Minibinder variants against the molybdopterin synthase sulfur carrier subunit

The target was the molybdopterin synthase sulfur carrier subunit from Acidobacteriota.

Target sequence: MIQVQAFARYRGLLGFQAEAFPLPEPPTLEALLAHPRLAPLPADALLAVNQSFAPRTAPLRDGDEVALMPPVSGG

Starting binder sequence: SRTLRRLRRFQRIFEAELRRRKRELRRVQRAGAPPGEIAAAQEAVDRLQVDLTLVKITMKYLREHGTLDPTASYHFAYLSREMEAILQ

Computed backbone of the complex, before any changes:
């Protein structure tokens, strides 16, 4: 299971603050984000896995924590 | 390192401010404040929660690489002059 946390306006956009998702196949961040409930996430989202910024190609392992954060203008 | 210690101090400051903002959000909710006031209080909590996460990401990068992430400051909503100087 992947622990996903949606920050700020993404809570309303995705409909949750924190929720577990199945480890995808292939086990990558981009496969996770293809999940129908995560598909609305904007392309410019800041993505972190286990408190490190991660590309969409990043591998995932069971128990990983994924943070979805909107960028701020100006900064 | 000295930089890591300064970032940990900022983490503690953000945690304390987050607690204060959460108390204010609960206060305005209990008072039945106008929806715009509740939304503003919620937004203040939300933005600080992101920044707290960004401090943690920045500290982890520093521990792993020995240097600051050059893009770290771009993402913060609440950036004091002192913190800005650290992150450059």
């Amino acid at each position: 299971m992947i622990q996903v946390q949606a920050f700020a306006r993404y809570r309303g956009l995705l409909g949750f603050q924190a929720e577990a998702f199945p480890l995808p196949e292939p086990p990558t961040l981009e496969a996770l984000l293809a999940h129908p409930r995560l598909a609305p996430l904007p392309a410019d989202a800041l993505l972190a896995v286990n408190q490190s910024f991660a590309p969409r190609t990043a591998p995932l392992r069971d128990g990983d924590e994924v943070a979805l954060m909107p960028p701020v203008s100006g900064g | 390192s000295r930089t890591l210690r300064r970032l940990r101090r900022f983490q503690r400051i953000f945690e304390a401010e987050l607690r204060r903002r959460k108390r204010e959000l609960r206060r305005v909710q209990r008072a039945g404040a106008p929806p715009g006031e509740i939304a503003a209080a919620q937004e203040a909590v939300d933005r600080l929660q992101v920044d707290l996460t960004l401090v943690k990401i920045t500290m982890k990068y520093l521990r792993e690489h020995g240097t600051l992430d050059p893009t770290a400051s771009y993402h913060f909503a609440y950036l004091s002059r002192e913190m800005e100087a650290i992150l450059q």

All structures and outcomes below were computed, and none was confirmed by experiment.

Step 1 applied L54E+K60R to the binder's second helix. L54 rested on target F53, while K60 lay against target Q51 and hydrogen-bonded to target S52 and the N50 backbone. The pair was predicted to be severely damaging, leaving no reliable bound arrangement. A carboxylate probably suited the aromatic surface poorly, and arginine may not have reproduced lysine's hydrogen bonds.

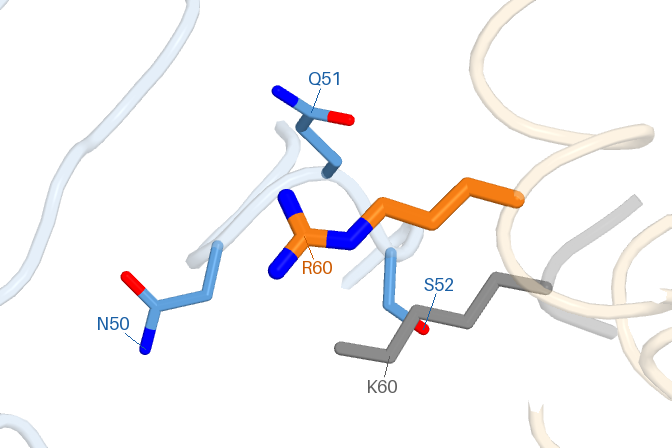
K60R, with the old side chain in gray, the new one in orange and target N50, Q51 and S52 in blue. Dashes in these pictures mark polar contacts in a single prediction; the discussion ignores those that don't recur across predictions.

Step 2, E64K+A77G, changed residues that only grazed target S52 and V72, respectively. It was predicted to be tolerated, with essentially no change, and the parent sequence was retained. Binder K64 made no lasting contact and G77 still grazed target V72, suggesting that neither original side chain contributed much.

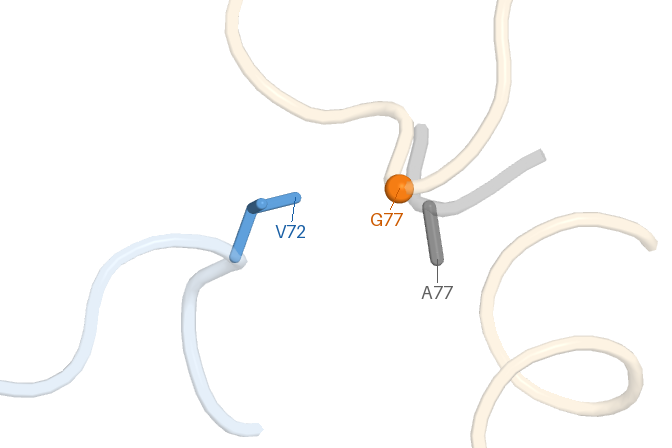
A77G beside target V72.

In step 3, Q42N+L54Y, the original glutamine brushed target R11 and the leucine sat on target F53. The prediction was strongly damaging, and the binder could not be placed with confidence. Tyrosine may have been too bulky for the leucine's space, although its effect was not isolated.

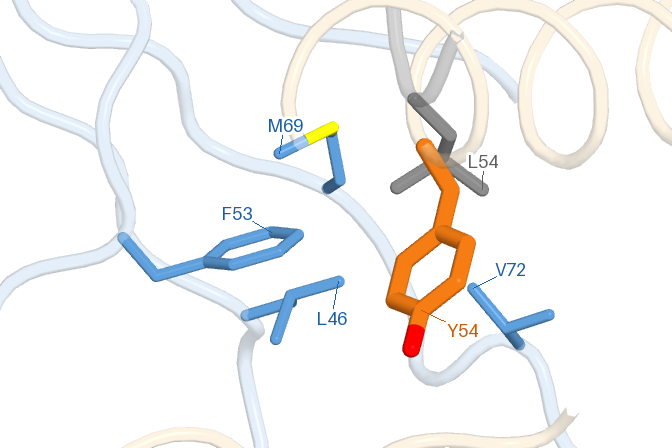
L54Y with target L46, F53, M69 and V72.

Step 4 introduced I57M+K60S. Binder I57 had contacted target Q51 and F53, and K60 had engaged the target's N50–S52 loop. This was predicted to be highly damaging. No dependable complex emerged, perhaps because serine could not reach the loop and flexible methionine fitted less snugly than isoleucine.

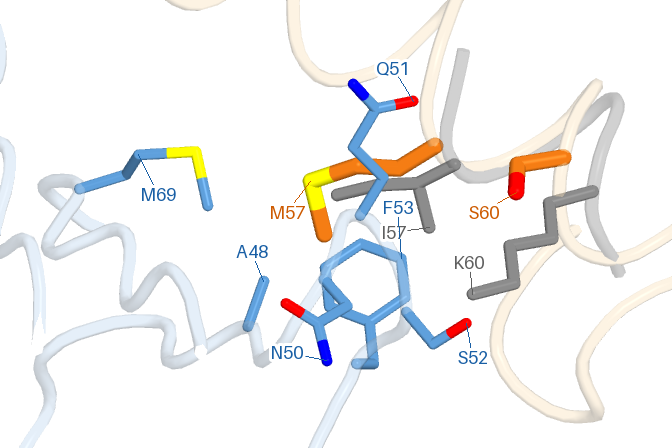
I57M+K60S with target A48, N50, Q51, S52, F53 and M69.

Step 5 made A77V+L79S in the third helix, where A77 skimmed target V72 and L79 had no consistent target partner. A large damaging effect was predicted. Contacts at both positions stayed as they were, but binder K56 lost its packing against target Q51. The mutations may have acted indirectly by disturbing the helix or its position.

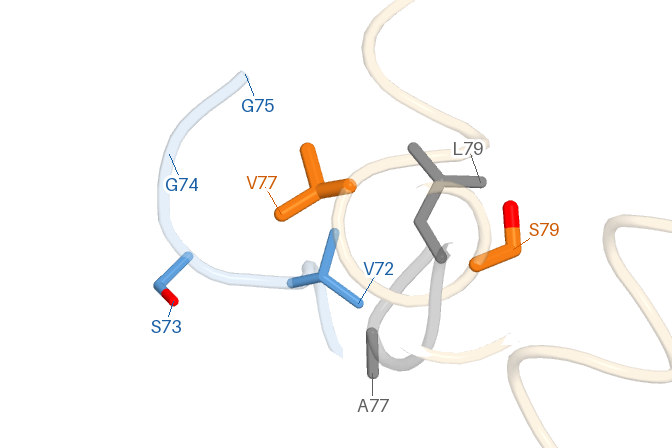
A77V+L79S near target V72, S73, G74 and G75, with the old binder superimposed on the new pose.

Step 6 was D46K+I57V. Binder D46 had rested on target A8 and formed a salt bridge with R11, while I57 had lain against target Q51 and F53. The combination was predicted to be very damaging and gave no credible binding mode. Lysine would be expected to repel the target arginine, and valine offered less nonpolar surface.

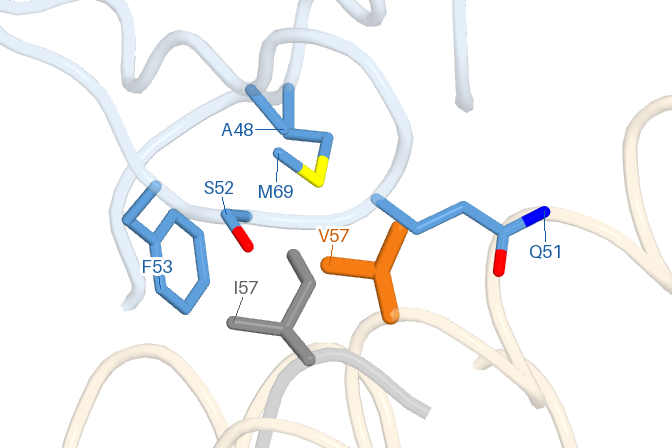
I57V with target A48, Q51, S52, F53 and M69.

Step 7, D69W+Y74H, replaced a loop aspartate at the edge of target F53 and a tyrosine in faint contact with target V72, G74 and G75. It was predicted to be severely damaging, and the binder's placement became uncertain. Such light original contacts did not explain so large an effect.

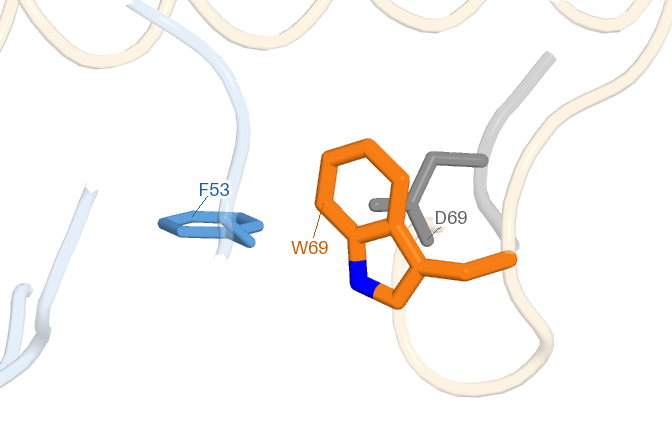
D69W beside target F53.

In step 8, D46R+Q49I replaced the aspartate that met target A8 and R11 and the glutamine lying on target F7. The result was predicted to be strongly damaging. No trustworthy complex formed, plausibly because a salt bridge gave way to two neighboring positive charges, though the isoleucine may also have contributed.

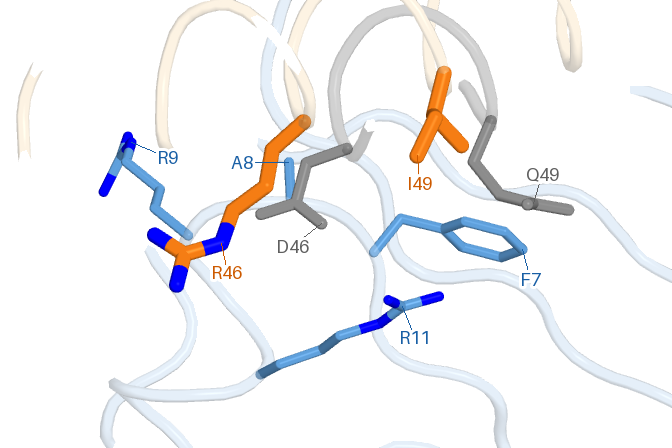
D46R+Q49I with target F7, A8, R9 and R11.

Step 9 tested S73H+H75V. Binder S73 had no regular target contact, whereas H75 leaned on target L46 and F53. The pair was predicted to be damaging. Of those two partners, V75 kept only F53. Binder L54 gained target M69, and binder K56 lost target Q51. Valine probably covered less of the hydrophobic patch than a ring did.

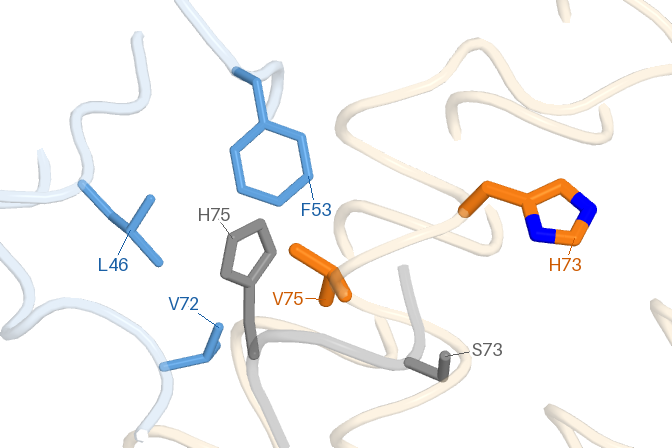
S73H+H75V with target L46, F53 and V72.

Step 10, R8A+S80A, altered residues in the binder's first and third helices, neither in sustained contact with the target. It was predicted to be strongly advantageous and became the parent sequence. Neither alanine engaged the target, but binder L54 gained target V72 while binder H75 lost target L46. Alanine favors helices, so the benefit may have come through the binder's fold. The contacts alone did not explain it.

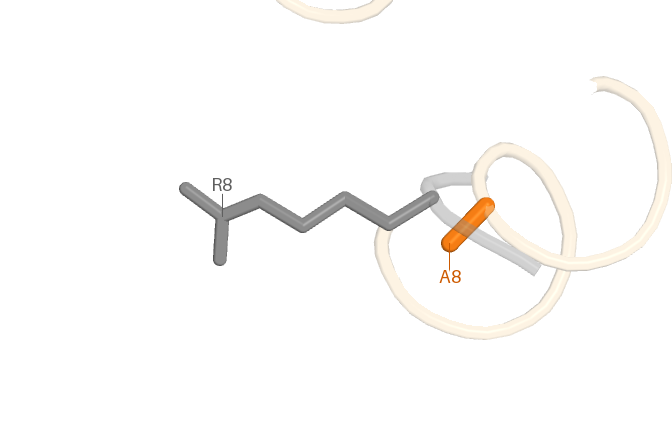
R8A, with no target residue near enough to be drawn.

Step 11 placed D46I+Q49W on this parent sequence, in which D46 still met target A8 and R11, and Q49 only brushed target F7 and R11. The mutations were predicted to be highly damaging, with no reliable docking. Two hydrophobic side chains presumably left the target arginine without a charged partner.

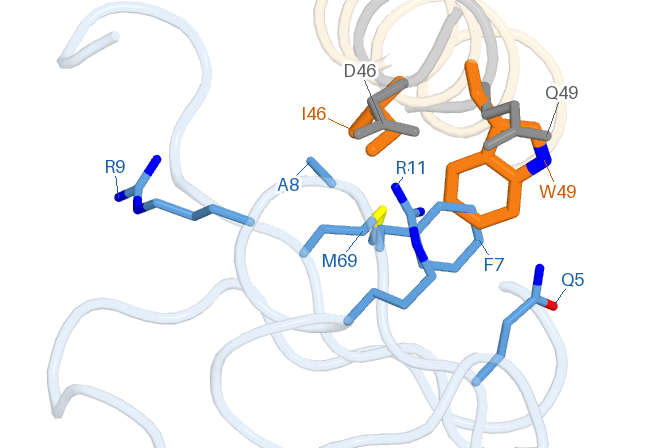
D46I+Q49W overlaid on the earlier design's pose, with target residues including F7, A8, R11 and M69.

Step 12, D46Y+Q49M, exchanged the same two residues facing target F7, A8 and R11. Again a severely damaging effect was predicted, and the complex was not confidently modelled. Loss of the salt bridge, perhaps with crowding near target A8, was a likely cause.

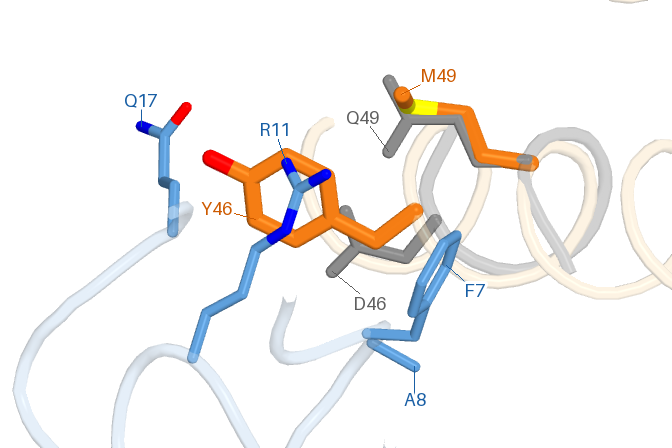
D46Y+Q49M with target F7, A8, R11 and Q17.

In step 13, D46G+Q49E replaced the aspartate paired with target R11 and the glutamine skimming target F7 and R11. This was predicted to be tolerated, about level with the parent sequence, and was not carried forward. G46 scarcely reached target A8, but E49 formed a salt bridge with target R11, and binder V50 gained target M69. An acid one helical turn away apparently stood in for the aspartate.

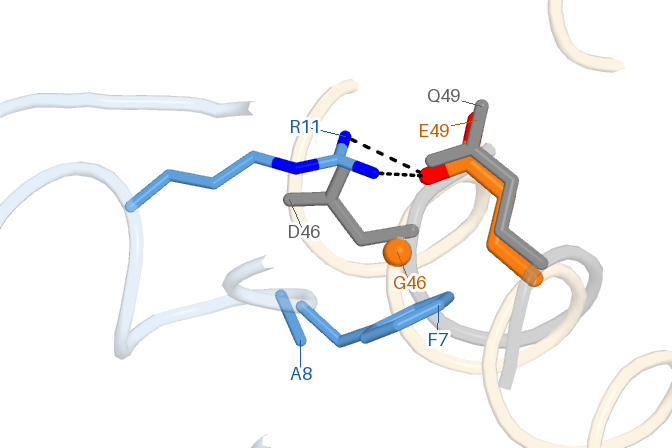
D46G+Q49E with target F7, A8 and R11.

Step 14 was L54F+K60E. The leucine had contacted target F53 and V72, and the lysine had held target N50, Q51 and S52. The pair was predicted to be very damaging, yielding no convincing bound structure. Phenylalanine may have crowded the interface, and glutamate could not donate lysine's hydrogen bonds.

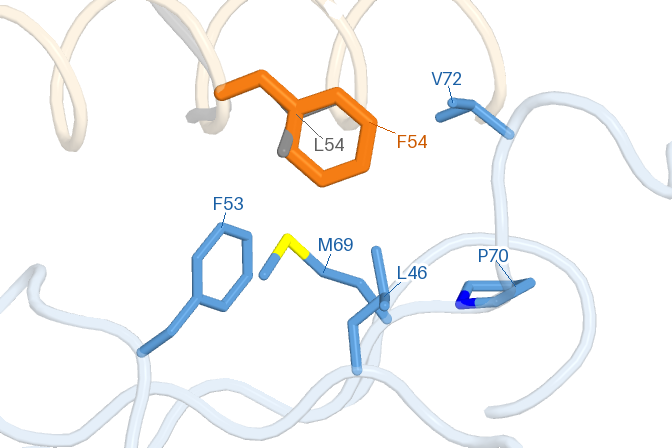
L54F overlaid on the earlier design's pose, with target L46, F53, M69, P70 and V72.

Step 15, D46G+H75W, changed the partner of target A8 and R11 together with a histidine on target F53. It was predicted to be strongly damaging. W75 spread across target L46, F53 and V72, while G46 only grazed target A8. Binder Q49 hydrogen-bonded to target R11, and binder V50 gained target M69. Unlike in step 13, no acid replaced D46, which may have outweighed the added contacts, although tryptophan's bulk could also have been costly.

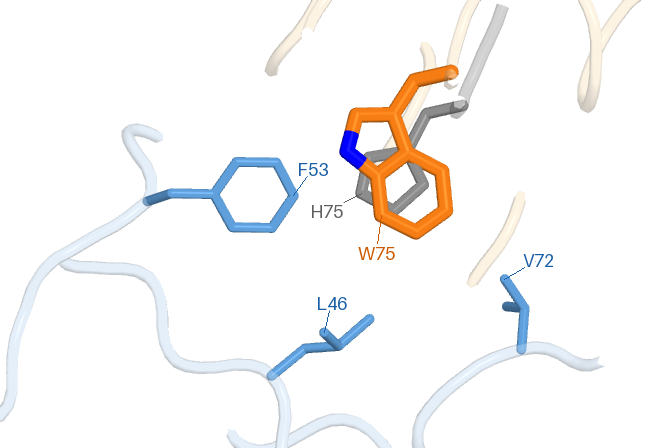
H75W with target L46, F53 and V72.

Step 16 made Q49R+Y78S, where Q49 lightly met target F7 and R11 and Y78 rested on target V72. The predicted effect was highly damaging. R49 lay against target F7 but brought a positive charge close to target R11, and S78 hardly reached target V72. Repulsion and lost packing probably both mattered.

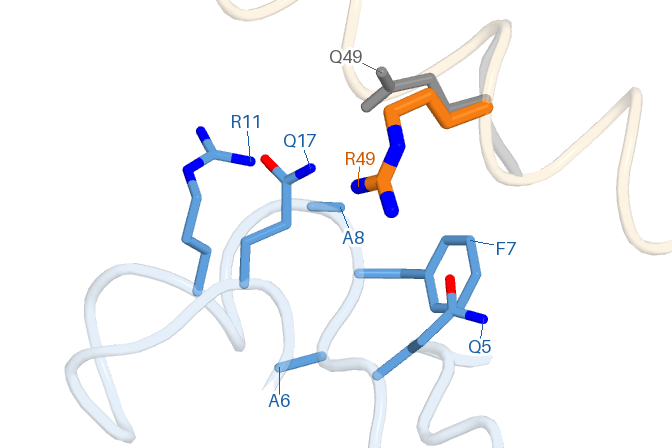
Q49R with target residues including F7, A8, R11 and Q17.

In step 17, E64L+Y78F replaced a glutamate grazing target S52 and the tyrosine on target V72. This was predicted to be severely damaging. F78 kept the packing and L64 found no stable partner, while binder K60 lost its hydrogen bond to target S52. That loss may have contributed, but the contacts only partly explained the size of the effect.

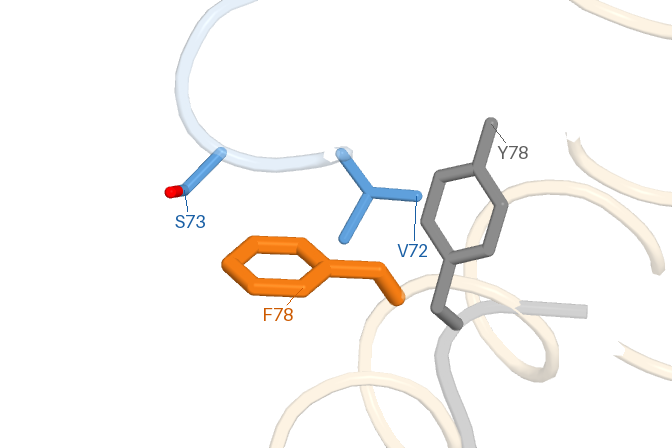
Y78F with target V72 and S73.

Step 18, D51N+A72H, involved two binder residues without persistent target contacts. The pair was predicted to be advantageous and entered the parent sequence. H72 settled against target F53, while N51 still had no regular partner. Binder L54, I57 and Y78 gained packing with target M69, A48 and S73, respectively. The added ring may have improved the fit, although removing the charge at position 51 could also have helped.

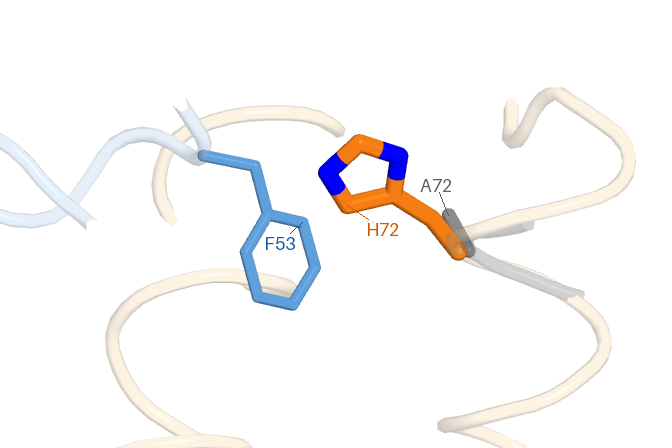
A72H beside target F53.

Step 19 tested K56R+H75Y, at residues lying on target Q51 and F53, respectively. It was predicted to be tolerated, with no clear difference, so the parent sequence stood. Y75 covered target L46, F53 and V72, but R56 only brushed target Q51. Binder L54 lost target M69, I57 lost target A48, and Y74 lost a hydrogen bond to the target V72 backbone. The gains and losses seemed to cancel.

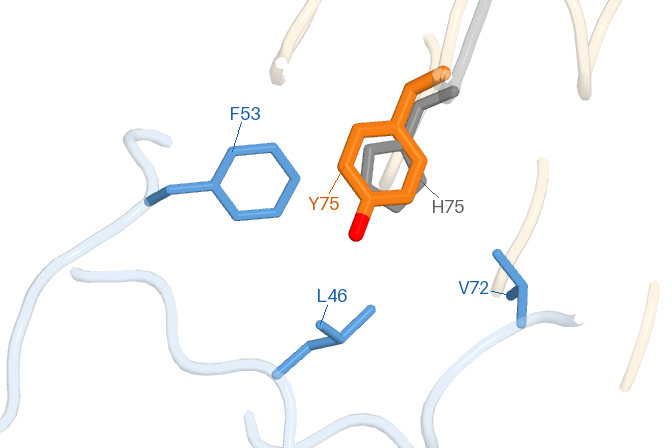
H75Y with target L46, F53 and V72.

The highest-ranked variant was that of step 18, carrying R8A+D51N+A72H+S80A. Together these mutations were predicted to be strongly advantageous over the start, and the interface was modelled with confidence.

Final binder sequence: SRTLRRLARFQRIFEAELRRRKRELRRVQRAGAPPGEIAAAQEAVDRLQVNLTLVKITMKYLREHGTLDPTHSYHFAYLAREMEAILQ

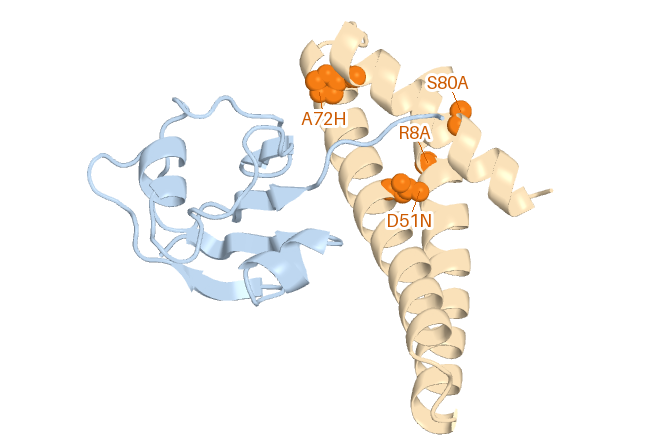
The whole final complex, with the target in pale blue, the binder in pale orange and side chains that differ from the start as orange spheres.

Against this target, the predictions favored a close-fitting, mostly nonpolar center flanked by polar anchors. In the binder's second helix, Q49, V50 and T53 covered target F7, with T53 also on target M69. Binder L54 met target F53, M69 and V72, and I57 met target A48, Q51 and F53. One anchor was an acid for target R11, supplied by D46 or, in one variant, E49. The other was binder K60, hydrogen-bonded to the target's N50–S52 loop, with K56 alongside on target Q51.

In the third helix, the predictions favored rings: binder H72 and H75 joined T71 around target F53, Y74 hydrogen-bonded to the target V72 backbone, and Y78 covered target V72 and S73. Outside the interface, they favored the alanine pair at binder positions 8 and 80. They disfavored leaving target R11 without an acid or facing it with a positive charge, putting charged or aromatic residues at binder position 54, replacing I57 or K60, and shrinking positions 75 or 78. Because every step changed two residues, these single-position preferences remained inferences.